A phenylalanine on one strand of the target, an SMI1/KNR4 family protein from Streptomyces, lay where a helix and a strand of an 86-residue minibinder came together. Every structure and binding outcome described here was computed, and none was measured.

Target sequence: MTLRRSGPSCPVASAAFLSADETTAWFRAWTGNGDLNGDGFRVFGQDGTGGYAAFWLIRRGRALVEQPVVFLGSEGETGVVACNLAGFLWLLADGFGPWEAATSYEPDRVPRANRELTAIAEDFAPHLRASATAVTEQATREFPDFGDTIMELCR

Starting binder: MRKLTARESALELLRLFIRFVESGEDEYAEELAEELDELYDAFDESSASDPGSLYASVDDDDFYFYYPGDDYYSPDYFYLPIRYRR

The two are predicted to dock like this:
Amino acid sequence: MTLRRSGPSCPVASAAFLSADETTAWFRAWTGNGDLNGDGFRVFGQDGTGGYAAFWLIRRGRALVEQPVVFLGSEGETGVVACNLAGFLWLLADGFGPWEAATSYEPDRVPRANRELTAIAEDFAPHLRASATAVTEQATREFPDFGDTIMELCR
Amino acid sequence: MRKLTARESALELLRLFIRFVESGEDEYAEELAEELDELYDAFDESSASDPGSLYASVDDDDFYFYYPGDDYYSPDYFYLPIRYRR
Repeated sequence: MTLRRSGPSCPVASAAFLSADETTAWFRAWTGNGDLNGDGFRVFGQDGTGGYAAFWLIRRGRALVEQPVVFLGSEGETGVVACNLAGFLWLLADGFGPWEAATSYEPDRVPRANRELTAIAEDFAPHLRASATAVTEQATREFPDFGDTIMELCR
Repeated sequence: MRKLTARESALELLRLFIRFVESGEDEYAEELAEELDELYDAFDESSASDPGSLYASVDDDDFYFYYPGDDYYSPDYFYLPIRYRR
């Protein structure tokens, strides 16, 4: 049995994801509900306003790449923005961040292909190319209750 | 080594993040943290007059990744991986 590195906190883990304690503190603050933990989420990104993008671990036992990506915005913007990592990468490639995907404030927003992000998305999932609209519409279709589910937890 | 632009840095961090998520192995998380530290130090040295200039922004109508190194705040920015704190 090979010993794994252990310790109360690994700086390496915090470079990719919030820790379990940080996620719980954030989720409690966001919902106003101190009875909750954040274990259903792996927070990996942040927008400039402090909103968080996370994998939502709704597909029990599945790899992170297969979990939907959600956005919980600092001012309440909330949504499932992609059904999986592949969808999220194609969303970014089409010029949408998670805030833009989760909000209706910019109904006139025109997708803008980004060559470098497209290359990354093609390298990861070449057969799953989709427009940002297609990505978000599929995510909403597959997870129509996410927003209501989260709002029911708020106090 | 050649200095990376904010755009190149964000893309490299995204590639490393994807490797970590795919593998689930601590070694890739370690590589990500090391690359982020090196990148942060390189930008800190090269940006003495403009520290932490790696941004995800809508300038030129593109979505860019934000590299944490200062206190900039805007809904137009998204960054990945999550902010490294010092």

That residue was the target's Phe44. The binder's third strand ran along the target backbone from Phe44 to Gly48, while its first helix covered a largely hydrophobic surface including Leu89, Ile120 and Phe124. This starting binder served as the current lead.

The first design combined F17I, F63W and Y77F. Binder Phe17 had rested against the target's Phe17 and Phe44, binder Phe63 had grazed target Asn114 and Leu117, and binder Tyr77 had shared a backbone hydrogen bond with target Gly48. The design was predicted to bind far worse and was dropped. No reliable complex emerged. Isoleucine may have filled the aromatic patch poorly, though the edits could not be judged separately.

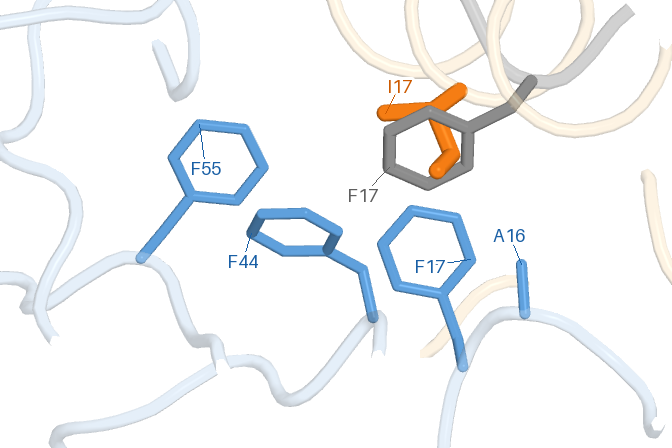
F17I beside target Ala16, Phe17, Phe44 and Phe55, with the old side chain gray, the new one orange and the target's residues blue. Only one of the repeated predictions is pictured each time, with dashes for its possible hydrogen bonds; the text counts only contacts that most of the models share.

Next came L11K, P75A and R83N. Binder Leu11 had touched target Glu116 and Ile120, and binder Pro75 target Thr49, while binder Arg83 had no consistent partner. This design scored level with the current lead, which stayed. In a shifted pose, Lys11 kept both neighbors, Ala75 met target Trp99, and Asn83 formed backbone hydrogen bonds with target Ser14 and Ala15. Lysine's long hydrocarbon stem could plausibly stand in for leucine.

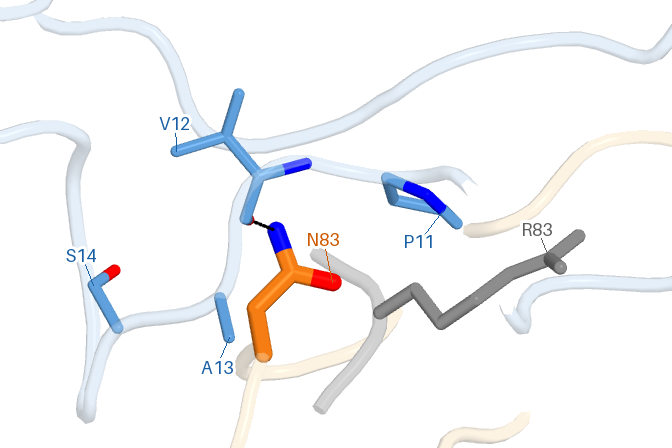
R83N near target Pro11, Val12, Ala13 and Ser14, with the old binder laid onto the new pose.

F20Y, F65K and Y79E were tried together. Binder Phe20 had lain on target Ala16 and Phe17, binder Phe65 had no regular target contact, and binder Tyr79 had both packed against and hydrogen-bonded to target Gln46. The result, a far poorer predicted binder, was discarded. Its placement on the target was uncertain. Exchanging two aromatic strand residues for charged ones may have weakened the binder's sheet or its pairing with the target.

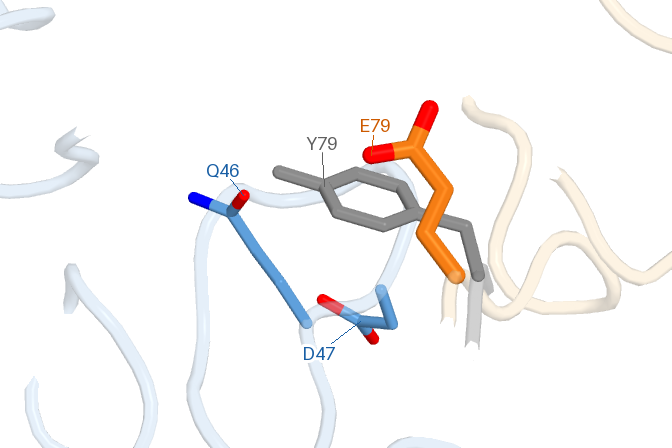
Y79E beside target Gln46 and Asp47.

Another design carried L14I, F65Y and S74E. Binder Leu14 had leaned on target Ile120, Phe65 had no lasting partner, and the backbone of binder Ser74 had bonded to target Gly48. It scored far below the current lead and was set aside. There was no dependable pose to interpret. Isoleucine branches close to the backbone and suits helices less than leucine, but either companion edit could have been responsible.

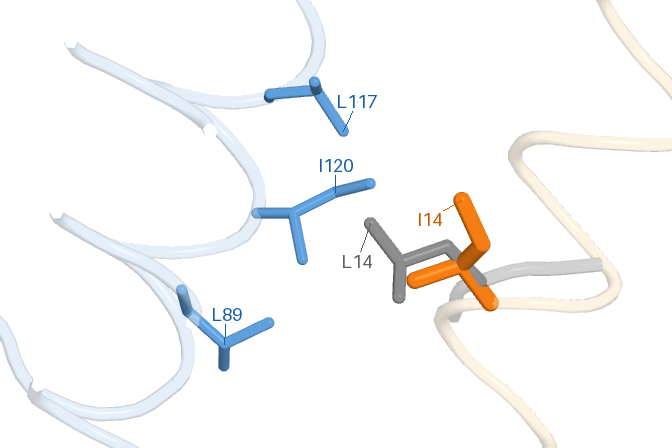
L14I near target Leu89, Leu117 and Ile120.

R7L, Y77R and F78W followed. Binder Arg7 had formed a salt bridge with target Glu116, and Tyr77 its backbone bond with target Gly48. Binder Phe78 had nestled among target Gly45, Gln46, Asp47, Ala53, Phe88 and Pro98. The design was predicted to bind worse and was not kept. The pose moved, and both the salt bridge and the backbone bond disappeared. Trp78 reached target Leu92 but left Gln46 and Asp47, suggesting that the larger ring displaced the strand, although that edit was not isolated.

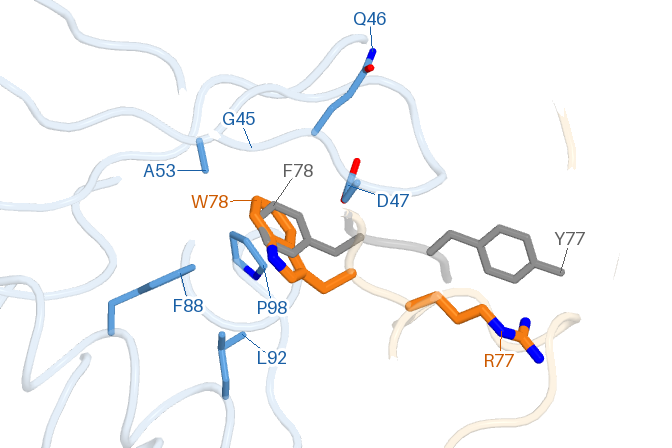
F78W and Y77R with target Gly45, Gln46, Asp47, Ala53, Phe88, Leu92 and Pro98.

E22K and E30K reversed two charges, and F63Y added a hydroxyl. Binder Glu22 had touched target Phe124 and binder Glu30 target Val12, while Phe63 had only brushed the target. Predicted binding was essentially unchanged, so the current lead remained. The pose shifted, with Lys22 still on Phe124 and neither Lys30 nor Tyr63 holding a contact. Position 22 probably packed through its hydrocarbon stem, which either charge could supply.

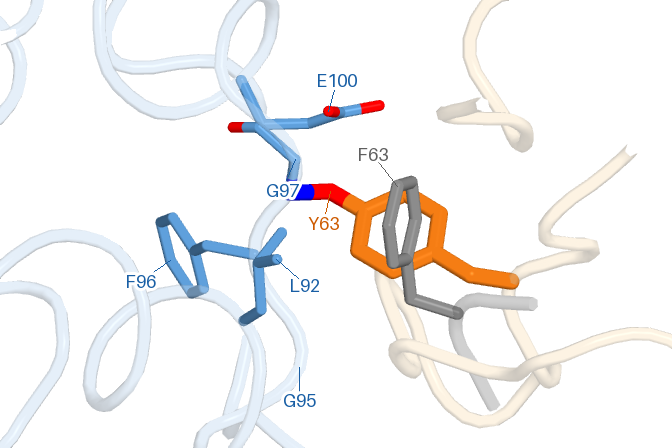
F63Y with target Leu92, Gly95, Phe96, Gly97 and Glu100.

The next design joined L14M, F20H and D70L. Leu14 had contacted target Ile120, and Phe20 target Ala16 and Phe17, whereas binder Asp70, in a loop, had no settled partner. It was a better predicted binder and became the current lead. In an altered pose, Met14 added target Leu117 and His20 retained target Phe17. Leu70 settled against target Gly95, Phe96, Glu100, Tyr105, Pro107 and Pro111, and made a backbone hydrogen bond to Glu100. Leucine presumably suited these rings better than a carboxylate, which would be costly to bury beside Glu100, but the gain belonged to the three edits together.

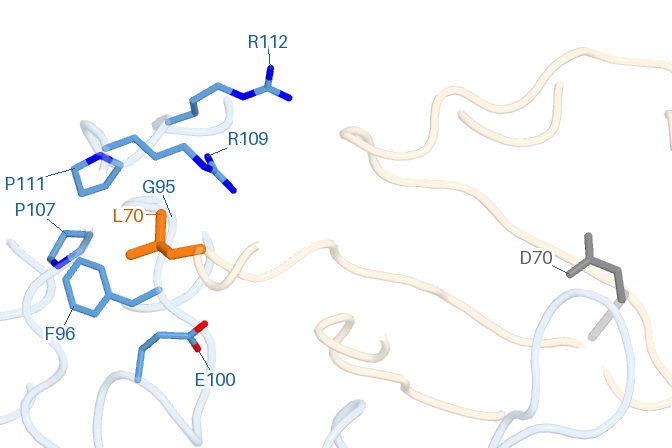
D70L with target Gly95, Phe96, Glu100, Pro107, Arg109, Pro111 and Arg112, the old binder laid onto the new pose.

On that background came L11E, Y79N and I82T. Leu11 had lain against target Glu116 and Ile120, Tyr79 had paired with and packed on target Gln46, and binder Ile82 had lightly touched target Ala15 and Ala16. The design scored far below the current lead and went no further. No trustworthy pose was found. Glu11 might have repelled target Glu116, and asparagine, which favors strands less than tyrosine, might have loosened the pairing at Gln46.

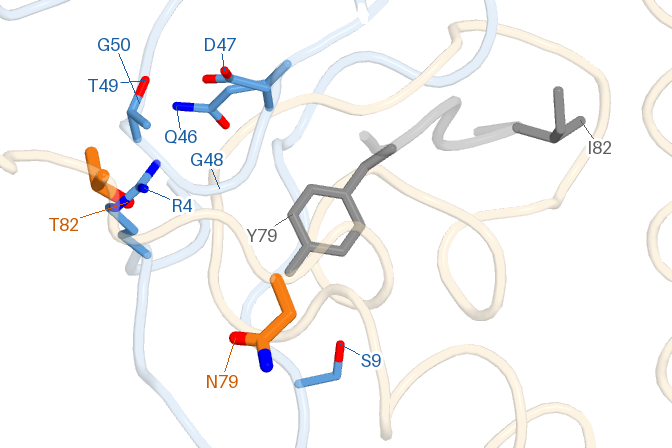
Y79N and I82T with target Arg4, Ser9, Gln46, Asp47, Gly48, Thr49 and Gly50, the variant laid onto the earlier design's pose.

A6S was tested alone, at an alanine in the binder's first helix with no persistent target contact. The design was predicted to bind better and took over as the current lead. Ser6 also stayed clear of the target, so the contacts did not explain the improvement.

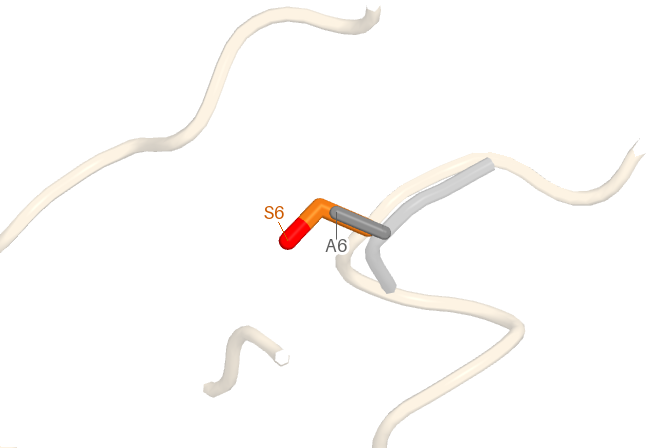
A6S, with no target residue close enough to be drawn.

S53E, L80I and P81R were then introduced. Binder Ser53 had no regular partner, binder Leu80 had rested on target Phe44, and binder Pro81 had skimmed target Ala15, Ala16, Phe44 and Gly45. This design scored above the current lead and replaced it. Ile80 stayed on Phe44, Arg81 made only glancing contacts, and binder Ser74 gained a hydrogen bond to target Glu100. Isoleucine favors strands, and replacing proline restores a backbone NH, so the strand may have become more regular. Glu53 was carried forward too, despite lying near the like charge of target Glu116.

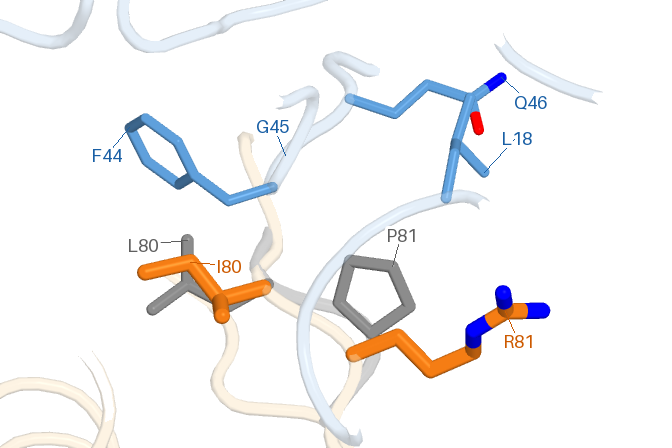
P81R and L80I beside target Leu18, Phe44, Gly45 and Gln46.

A further design made the edits S9A, M14L and D26P. Of the binder residues replaced, only Met14 had held a contact, with target Ile120. It was a comparable predicted binder, and the current lead stood. Leu14 touched target Leu89 as well as Ile120, while Ala9 and Pro26 engaged nothing. Leucine and methionine thus seemed similarly suited to this hydrophobic spot.

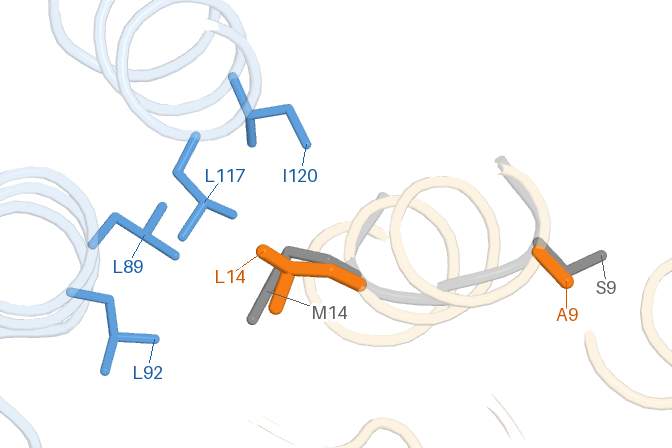
M14L and S9A with target Leu89, Leu92, Leu117 and Ile120.

F17Y, E53S and Y67F came next. Binder Phe17 had sat on target Ala16 and Phe44, and Glu53 near target Glu116. Binder Tyr67 had hydrogen-bonded to the backbone of target Leu92, Gly95 and Phe96, packing against them and against Gly97 and Leu117. The design was a poorer predicted binder and was passed over. Tyr17 kept its neighbors and Ser53 removed the like-charge pairing. Phe67 preserved the packing but lost the hydrogen bonds, making the missing hydroxyl the likeliest cause, though Tyr17 could have contributed.

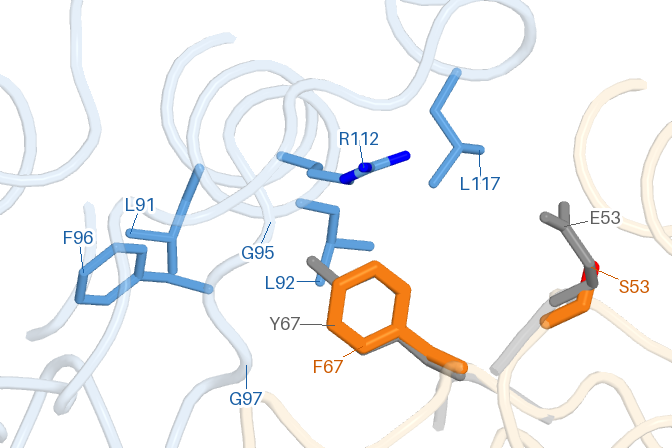
Y67F and E53S with target Leu91, Leu92, Gly95, Phe96, Gly97, Arg112 and Leu117.

The single edit R83Q replaced a binder arginine whose backbone had bonded to target Ala15. The design scored about the same and was not adopted. Gln83 kept the bond and added some packing on Ala15, as might be expected where the main chain does the work.

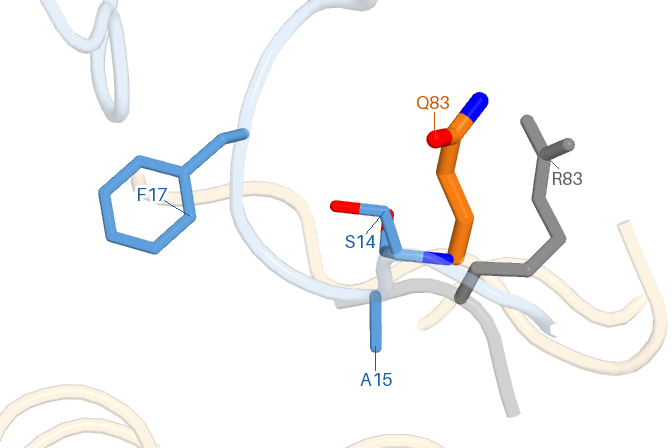
R83Q near target Ser14, Ala15 and Phe17.

A29S was combined with P75G and D76N. Binder Ala29 had just reached target Val12, Pro75 had lain against target Asp47, Thr49 and Trp99, and binder Asp76 had no stable contact. The design was predicted to bind about as well as the current lead, which was retained. Ser29 lost touch with the target, Gly75 merely brushed target Gly48, and Asn76 grazed that same target loop and Trp99. The proline's packing appeared dispensable in this combination.

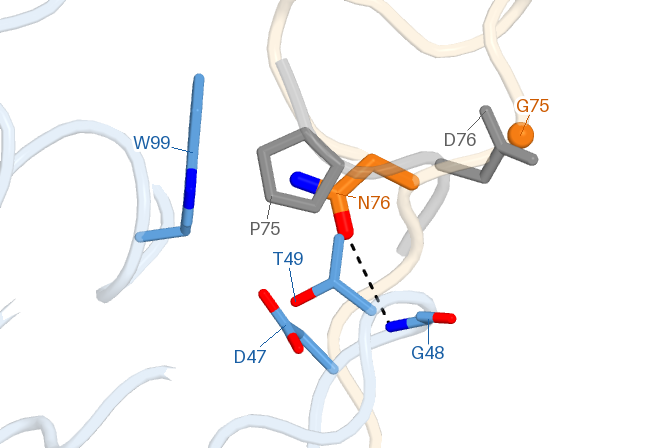
P75G and D76N with target Asp47, Gly48, Thr49 and Trp99, the old binder laid onto the new pose.

P75G and D76N were also paired with L54P, at a binder loop leucine that had touched target Leu117. Predicted binding again held level, leaving the current lead in place. Pro54 maintained the contact, Gly75 had none, and Asn76 hydrogen-bonded to the backbone of target Gly48. That bond may have offset the lost packing.

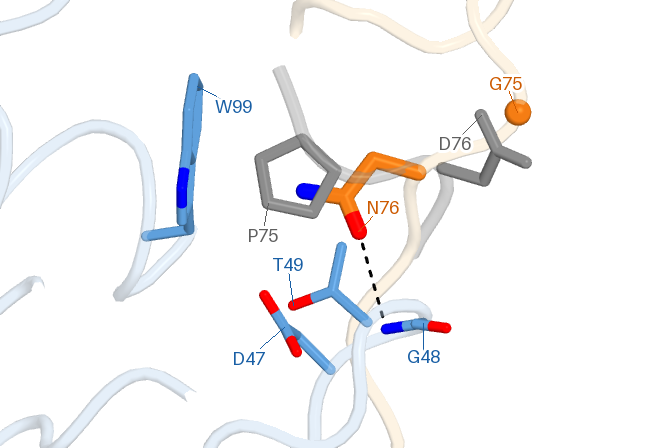
P75G and D76N in the L54P design, near target Asp47, Gly48, Thr49 and Trp99, with the old binder laid onto the new pose.

The best design overall carried A6S, L14M, F20H, S53E, D70L, L80I and P81R. It was predicted to bind far better than the starting binder, with a confidently modelled interface.

Final binder: MRKLTSRESALELMRLFIRHVESGEDEYAEELAEELDELYDAFDESSASDPGELYASVDDDDFYFYYPGLDYYSPDYFYIRIRYRR

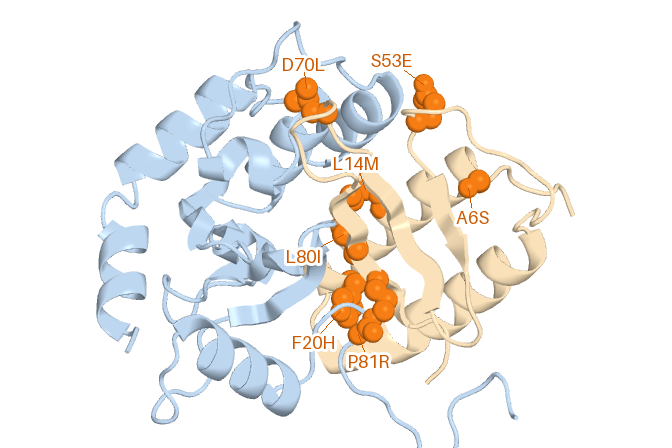
The whole final complex, with the target pale blue, the binder pale orange and side chains that differ from the start as orange spheres.

The predictions favored a binder strand paired with the backbone of target Gln46 and Gly48. On that strand they favored phenylalanine at 78 for the pocket lined by target Ala53, Phe88 and Pro98, tyrosine at 79 against target Gln46, and an aliphatic residue at 80 against target Phe44. Along the first helix, the preferred binder offered Phe17 to target Phe44, leucine or methionine at 14 to target Ile120, hydrophobic Ile18 and Val21 to the surface around target Leu89 and Val65, and Arg7 to target Glu116. Binder Tyr67 supplied a hydroxyl to the target backbone around Gly95, and binder Leu70 a nonpolar side chain to target Phe96, Pro107 and Pro111. Binder positions 22, 75 and 83 appeared tolerant.

The computed results argued against removing the hydroxyl at binder position 67, enlarging the ring at 78, or replacing Phe17, Phe65 or Tyr79. They also disfavored an acid at 11 and isoleucine at 14. Each of these warnings came from designs with several edits, so none was established for one position alone.